# A nanobody at the helices of a SUI1 domain

The surface we are looking at belongs to a bacterial SUI1 domain-containing protein. It consists mainly of two helical stretches, one rich in charged side chains, the other carrying a tryptophan near the end of the chain.

Here is the target: MTKLTNGQGWAFVPELAPSAKRNQASPKPKIRSEKRSGKIVTVISGLHTYGTDRLNNIAKELKSLCASGGTVKNGVIEIQGDKTAQIREWFNKNL

And here is the starting nanobody: QVQLQESGGGLVQAGGSLRLSCAASGNVDIIYIMGWYRQAPGKEREFVAAIYRGGGAEYADSVKGRFTISRDNAKNTVYLQMNSLKPEDTAVYYCASGKGDYWGQGTQVTVSS

The two are predicted to dock like this:
């Protein structure tokens, strides 16, 4: 087990995945909706330590989950519509 | 509950290839990300590769270009094709869910020089 120094039995991506204690290397996403030009966009930030490939993979999964368009800009994922509940649940189950 | 079972490990000479399989059973619909991790004696467990339900893949730098992860959603099975193996790839390889809630028991891969 991990004992490992950072200790997790994870699917490792460990420092992607939350650790028991502080989730030290796994940032928690900040998920909120914003109104833009009369439409609502769900914005996922706080993931600035992820690489571009991971952000693009997550965005693809979230677009499919929410049946919505979306983009990744400057370390932030944006999904069309007010999808905060679905997206928060996805992160709780997967990351 | 999800159960993960790896297979395909073994002894191979450097430069050779192996293909690992990870079969998932149980409540698999809740798992969107699956991955392979490895641990050599005396070292920490490290990430090798991960695959998302939609087919996107991520790799540790040490295996890019040599290893390929793939997924057969109909069989709930994830594969790791390992080519151009090196002695430093020797480890127990584990399949796991992306959040780390479910792990297989591991399969030994030994690469001799």
């Amino acid at each position: 087990m991990t004992k490992l120094t950072n200790g997790q039995g994870w699917a490792f991506v460990p420092e992607l995945a939350p650790s028991a204690k502080r989730n030290q290397a796994s940032p928690k996403p900040k998920i909120r909706s914003e109104k833009r030009s009369g439409k609502i966009v769900t914005v996922i930030s706080g993931l600035h330590t992820y690489g571009t490939d991971r952000l693009n993979n997550i965005a693809k999964e979230l677009k499919s989950l929410c049946a919505s368009g979306g983009t990744v800009k400057n370390g932030v994922i944006e999904i069309q519509g007010d999808k905060t509940a679905q997206i928060r649940e996805w992160f709780n189950k997967n990351l | 509950q999800v159960q993960l079972q790896e297979s395909g490990g073994g002894l191979v000479q450097a430069g050779g290839s192996l293909r690992l399989s990870c079969a998932a059973s149980g409540n698999v619909d809740i798992i969107y990300i699956m991955g392979w991790y490895r641990q050599a004696p005396g070292k920490e467990r490290e990430f090798v590769a991960a695959i998302y339900r939609g087919g996107g893949a991520e790799y540790a730098d040490s295996v890019k270009g040599r290893f390929t992860i793939s997924r057969d959603n109909a069989k709930n099975t994830v594969y790791l094709q390992m080519n151009s193996l090196k002695p430093e790839d020797t480890a127990v390889y584990y399949c796991a869910s992306g959040k780390g809630d479910y792990w297989g028991q591991g399969t030994q891969v030994t690469v001799s020089s």

Every structure and binding outcome here is predicted, and none is measured. Numbering is sequential along each chain, with no antibody scheme.

At the start, the binder's Tyr32 and Ile33, in CDR1, rest against target Trp90, while Lys99 in CDR3 lies along target residues 92 to 94. In CDR2, Tyr52, Gly54 and Glu58 cover the charged helix at target Arg54, Asn57, Lys60 and Glu61. A script chooses the edits, and each trial applies them to the best binder so far, which we call the parent.

## CDR2 and its neighbouring loops

Trial 1 changes tyrosine 32 to threonine and tyrosine 52 to tryptophan: predicted to be a neutral change. Thr32 replaces ring packing with hydrogen bonds to target Trp90 and Asn94, while the larger Trp52 also reaches target Arg54, Ile58 and Trp90. Gains and losses may cancel, and we keep the parent.

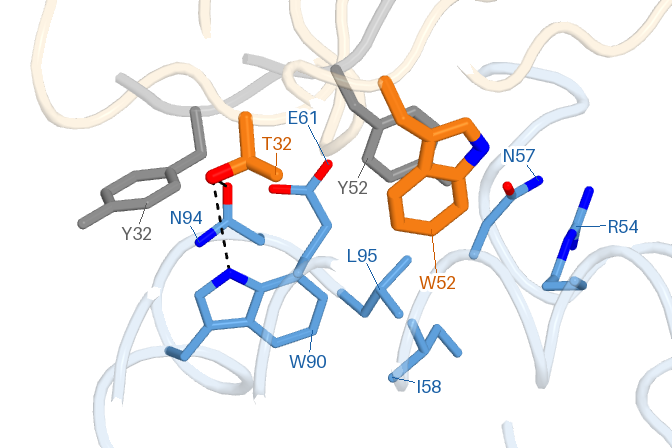
Tyrosine 32 to threonine and tyrosine 52 to tryptophan, old side chains gray and new orange, with target residues including Ile58, Trp90 and Asn94 in blue. Each close-up shows one of several predicted models, with close polar atoms joined by dashes; the text counts only contacts that most of the models share.

In trial 2, changing alanine 50 to isoleucine and glycine 54 to threonine is predicted to improve binding. Gly54 offers only backbone bonds, whereas threonine lies against target Lys60 and Glu61 and gives Glu61 a hydrogen bond from its hydroxyl. Ile50 just grazes target Arg54. We cannot divide the credit, and both edits go forward.

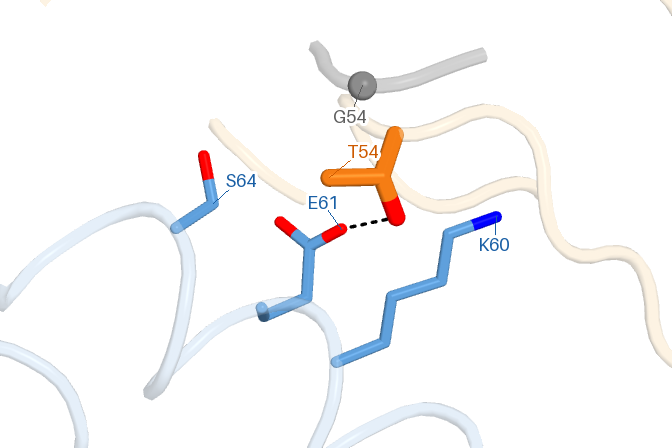
Glycine 54 to threonine, beside target Lys60, Glu61 and Ser64.

Once trial 3 changes tyrosine 52 to asparagine and threonine 54 to valine, the binder is expected to grip far more loosely than the parent. No reliable placement emerges. Plausibly it misses both the ring against target Asn57 and Glu61 and the threonine hydroxyl, which valine replaces with a methyl.

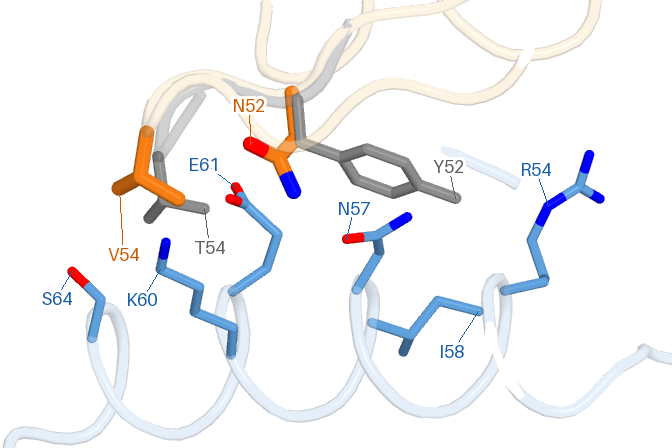
Tyrosine 52 to asparagine and threonine 54 to valine, laid onto the parent's pose near target Asn57 and Glu61.

Trial 4 examines tyrosine 32 to glutamine and tyrosine 52 to glutamine. Predicted binding is greatly diminished, and the complex is uncertain. The parent's Tyr32 touches target Leu65, Trp90 and Asn94, and its Tyr52 covers the charged helix. Flexible amides may be poor substitutes for those broad rings.

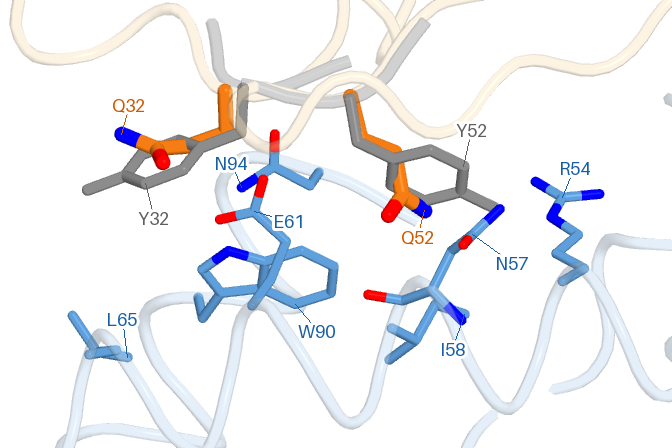
Tyrosines 32 and 52 to glutamine, with target Asn57, Glu61, Leu65 and Trp90.

Trial 5 takes tyrosine 52 to phenylalanine and glycine 100 to leucine: computed to be neutral, so the parent stays. Phe52 loses a hydrogen bond to target Arg54 but leans on that residue and on target Ile58, suggesting the hydroxyl is dispensable. Leu100 only brushes target Leu16, Ala20 and Lys21.

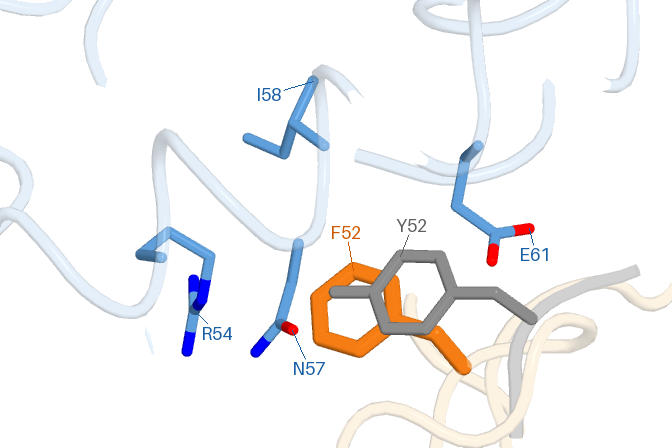
Tyrosine 52 to phenylalanine, among target Arg54, Asn57, Ile58 and Glu61.

In trial 6, changing isoleucine 33 to valine, glycine 56 to tyrosine and alanine 57 to threonine is predicted to impair binding severely. The parent's Ile33 meets target Trp90, Asn94 and Leu95, while its two small residues skim target Asn57. Added bulk might distort CDR2, but without a dependable structure the cause stays open.

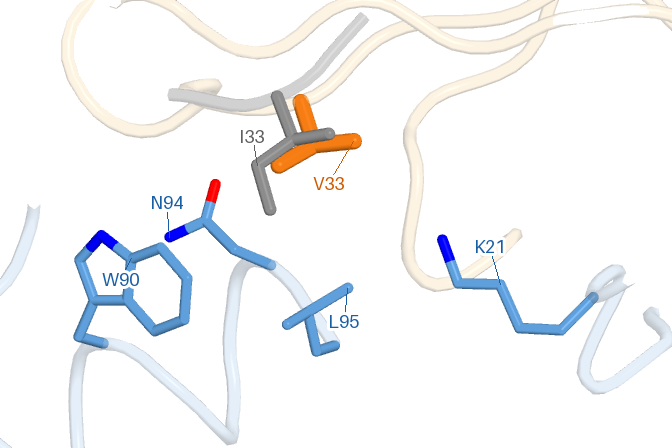
Isoleucine 33 to valine, with target Lys21, Trp90, Asn94 and Leu95.

Once trial 7 changes arginine 53 to tyrosine, glutamate 58 to arginine and glycine 100 to glutamate, the predicted grip is far looser, with no trustworthy arrangement. The parent's Glu58 forms a salt bridge with target Arg54 and a hydrogen bond with target Asn57. Reversing its charge could cause repulsion, though the other edits may contribute.

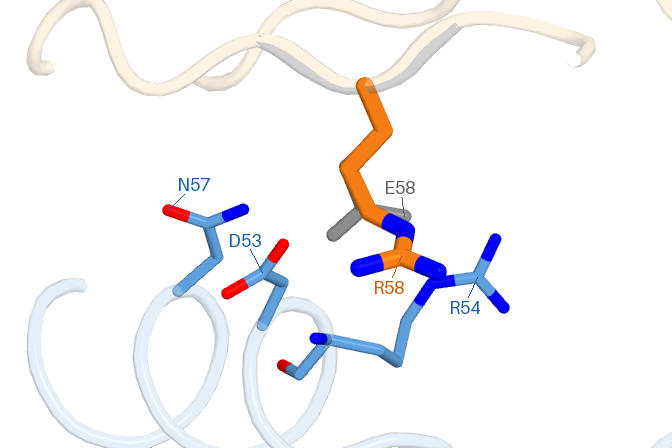
Glutamate 58 to arginine, laid onto the parent's pose beside target Asp53, Arg54 and Asn57.

Trial 8 examines isoleucine 30 to glutamine, isoleucine 31 to threonine and glutamate 58 to tyrosine. Predicted binding is essentially unaffected. Tyr58 gives up the salt bridge but still bonds to target Asn57, and also to the backbone of target Asp53 and Arg54. The binder's Gln30 meets target Lys93, and its Asp29 gains a salt bridge there, which may compensate. The parent stays.

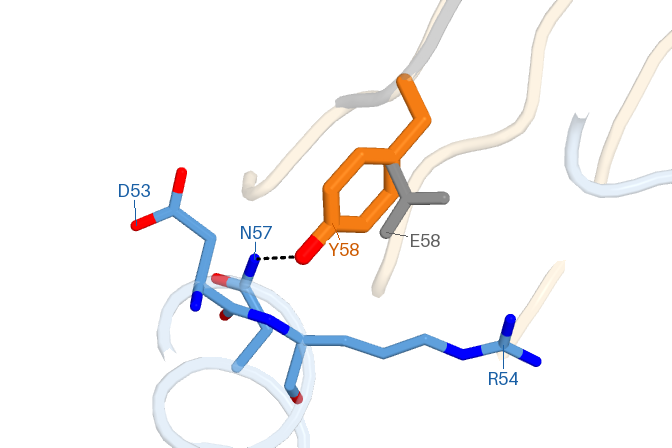
Glutamate 58 to tyrosine near target Asp53, Arg54 and Asn57, with the parent laid onto the new pose.

## CDR3 and the end of the target chain

Trial 9 changes glycine 98 to arginine and lysine 99 to arginine: again predicted to be neutral. Arg99 preserves the hydrogen bond to the backbone of target Asn92. Arg98 picks up target Leu95, but binder positions 33 and 99 let go of it, so contact seems merely redistributed. Neither edit is kept.

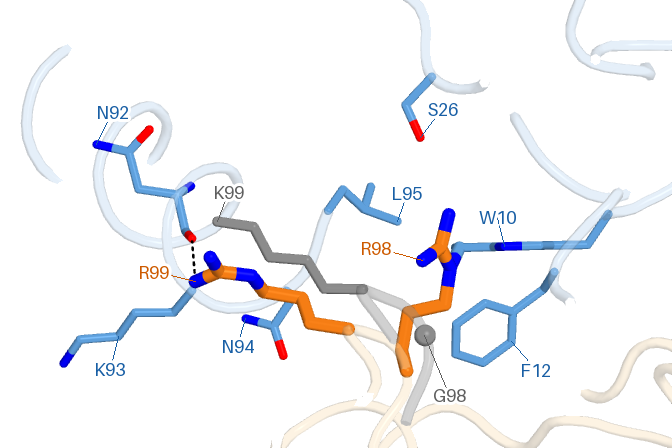
Glycine 98 and lysine 99 to arginine, with target Asn92, Lys93, Asn94 and Leu95.

In trial 10, changing glycine 98 to lysine and lysine 99 to glycine is expected to make no real difference to binding, and the parent stays. Lys99's packing and its bonds to target Asn92 and Asn94 disappear, leaving only glancing contacts at both positions. Apparently a residue can make many contacts and still be replaceable.

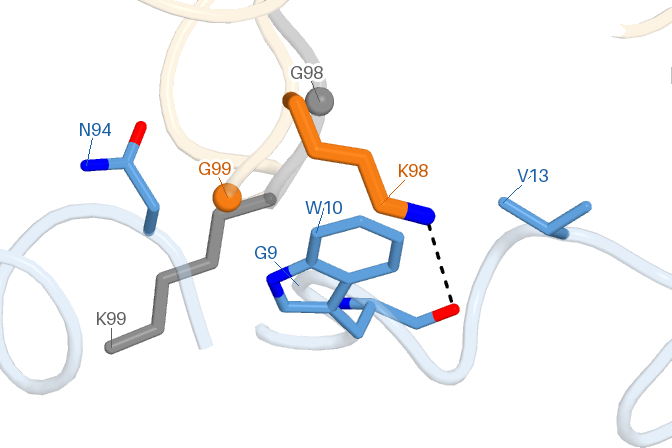
Glycine 98 to lysine and lysine 99 to glycine near target Trp10, Val13 and Asn94, with the parent laid onto the new pose.

## Around target Arg54, Glu61 and Asn94

Once trial 11 changes tyrosine 52 to leucine and arginine 53 to lysine, we expect a looser grip. Lys53 keeps the backbone bond to target Glu61, and Leu52 still touches target Asn57 and Glu61. But the binder resettles, and its Glu58 loses the bond to Asn57. Branched leucine may fit this helix less well than a flat ring.

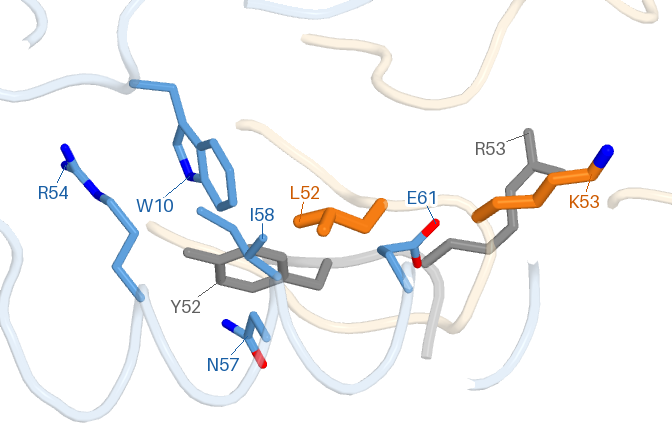
Tyrosine 52 to leucine and arginine 53 to lysine, with target Trp10, Asn57 and Glu61.

Trial 12 examines isoleucine 30 to glycine and glycine 98 to glutamate. Predicted binding is enhanced, and this becomes the parent. Two marginal contacts turn into specific ones: Gly30 bonds through its backbone to target Asn94, perhaps helped by glycine's flexibility, and Glu98 forms a salt bridge with the positive target Arg54. Either could supply the gain.

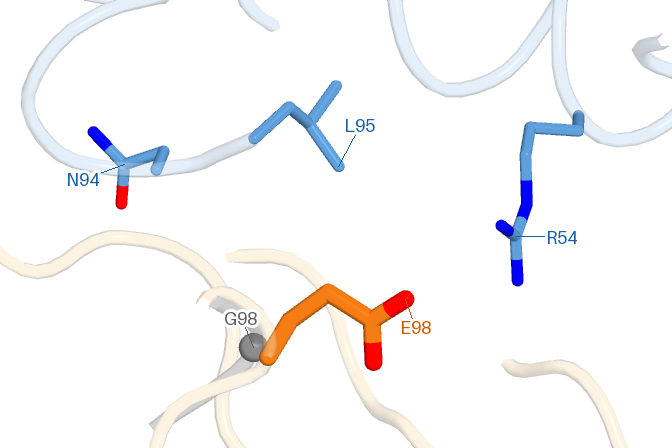
Glycine 98 to glutamate near target Arg54, Asn94 and Leu95, with the parent laid onto the new pose.

## The patch at target Trp90 and Leu95

Trial 13 takes isoleucine 33 to valine and glycine 100 to leucine: predicted to be a worse binder. Valine, one carbon smaller, keeps target Trp90 and gains a backbone bond to target Asn94, but no longer reaches target Leu95. Leu100 finds no lasting partner. The lost hydrophobic contact may be the cost.

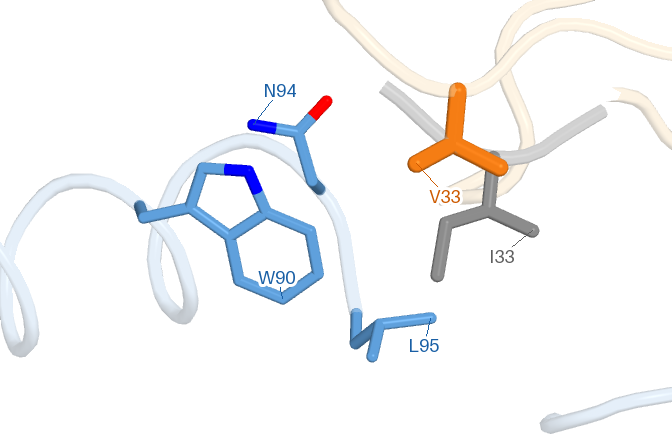
Isoleucine 33 to valine, facing target Trp90, Asn94 and Leu95.

In trial 14, changing isoleucine 33 to leucine and aspartate 101 to serine is expected to impair binding. Leu33 retains target Trp90, Asn94 and Leu95 and adds a backbone bond, while binder position 101 has no stable contact before or after. The contacts do not explain this result.

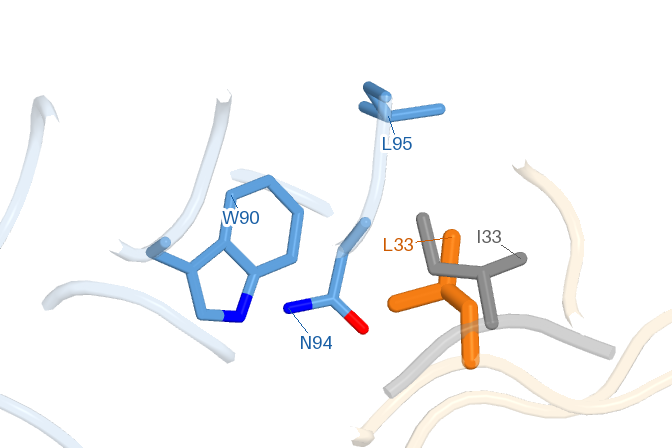
Isoleucine 33 to leucine, facing target Trp90, Asn94 and Leu95.

Once trial 15 changes isoleucine 31 to valine, isoleucine 33 to leucine and tyrosine 52 to lysine, the modelled grip is far looser, and the binder cannot be placed reliably. Losing the ring against target Asn57 and Glu61 is a likely cause, given earlier trials, although Leu33 is also suspect.

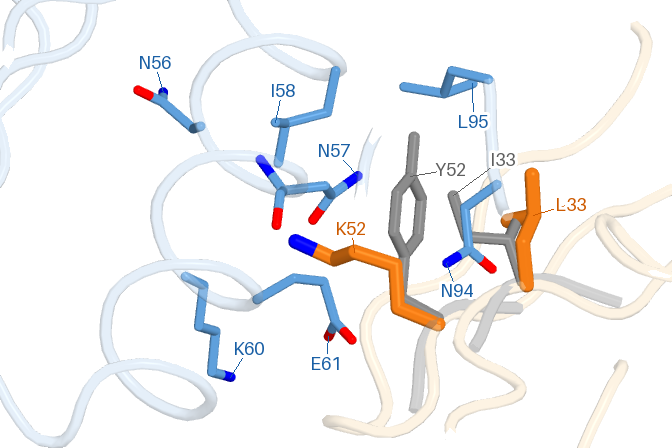
Tyrosine 52 to lysine and isoleucine 33 to leucine, laid onto the parent's pose near target Asn57, Glu61 and Leu95.

## Across the two helices

Trial 16 examines arginine 53 to proline and threonine 54 to lysine. Predicted binding is diminished. Proline, which has no amide hydrogen, loses the backbone bond to target Glu61. Lysine's side chain bonds to target Ser64 and forms no salt bridge with Glu61. The effect seems to spread, since the binder's Tyr32 also leaves target Trp90.

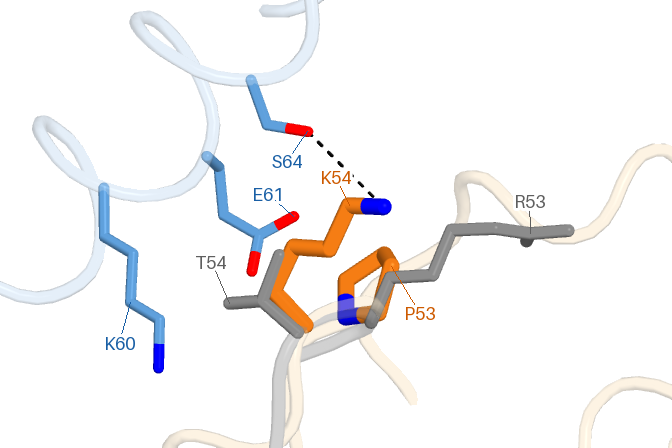
Arginine 53 to proline and threonine 54 to lysine, beside target Lys60, Glu61 and Ser64.

Trial 17 changes threonine 54 to alanine and glutamate 98 to glycine: predicted to be neutral, so the parent stands. Ala54 holds target Lys60 and Glu61 through backbone bonds. The hydroxyl bond to Glu61 and Glu98's salt bridge to target Arg54 both go, suggesting that neither is essential, although each arrives in an improved design.

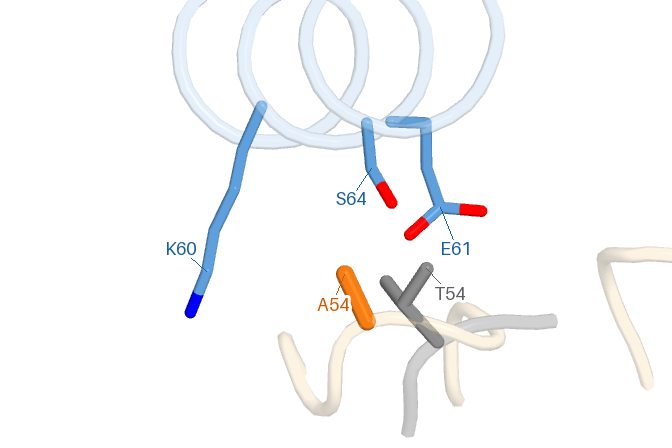
Threonine 54 to alanine, beside target Lys60, Glu61 and Ser64.

In trial 18, changing isoleucine 33 to valine, tyrosine 52 to phenylalanine and glycine 100 to leucine is predicted to improve binding, and all three go forward. Only Phe52 separates this design from trial 13, so here it earns the credit. It keeps target Asn57 and Glu61 and adds Ile58, Trp90 and Leu95, plausibly covering what Val33 leaves open. Leu100 now meets target Lys93, while Glu98's salt bridge is lost. The neutral trial 5 suggests that phenylalanine's benefit depends on its surroundings.

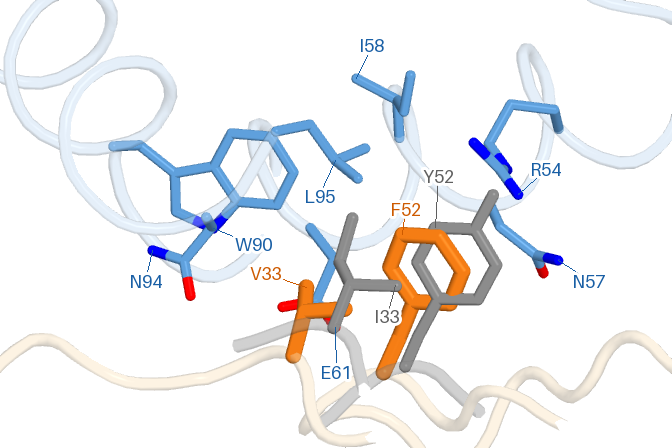
Tyrosine 52 to phenylalanine and isoleucine 33 to valine, among target Ile58, Glu61, Trp90 and Leu95.

Once trial 19 changes glycine 30 to leucine and glutamate 58 to lysine, we expect a far looser grip, and no credible complex emerges. Lysine would put a positive charge where glutamate pairs with target Arg54, echoing trial 7. Leucine may also disturb Gly30's backbone bond to target Asn94.

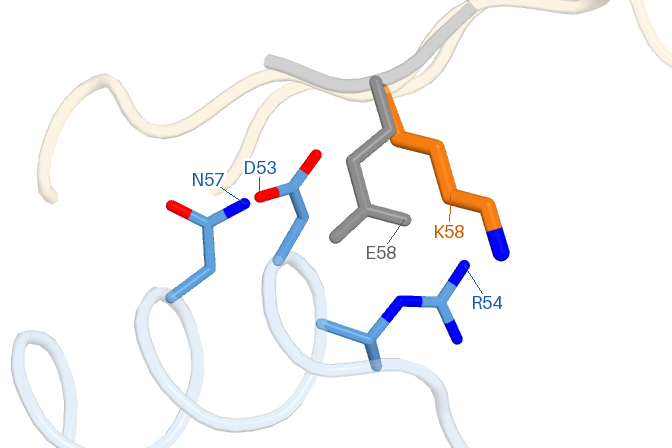
Glutamate 58 to lysine, laid onto the parent's pose beside target Asp53, Arg54 and Asn57.

## The whole interface

The best design comes from trial 18 and is predicted to bind far better than the start, with a confidently modelled interface. It carries Gly30, Val33, Ile50, Phe52, Thr54, Glu98 and Leu100.

Here is its sequence: QVQLQESGGGLVQAGGSLRLSCAASGNVDGIYVMGWYRQAPGKEREFVAIIFRTGGAEYADSVKGRFTISRDNAKNTVYLQMNSLKPEDTAVYYCASEKLDYWGQGTQVTVSS

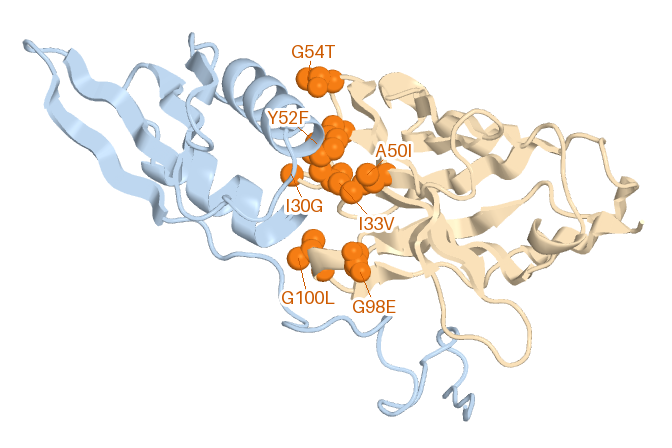
The final complex, with the target pale blue, the binder pale orange and side chains that differ from the start as orange spheres.

So what does this target want? The predictions favor an aromatic ring at binder position 52, best as phenylalanine alongside Val33, where it spans both helices. They favor Tyr32 and a branched hydrophobic residue at 33 against target Trp90, with the CDR1 backbone, including Gly30, bonding to target Asn94. On the charged helix, they favor backbone bonds from binder positions 53 and 54 to target Glu61, with a small residue such as threonine or alanine at 54. Binder position 58 suits glutamate facing target Arg54 and Asn57, though tyrosine appears tolerated. CDR3 is more forgiving.

The predictions disfavor designs with a nonaromatic residue at binder position 52, a positive charge at 58, proline at 53 with lysine at 54, or added bulk at 56 and 57. Those warnings all come from combined edits, and the first two are the firmest because they recur with different partners.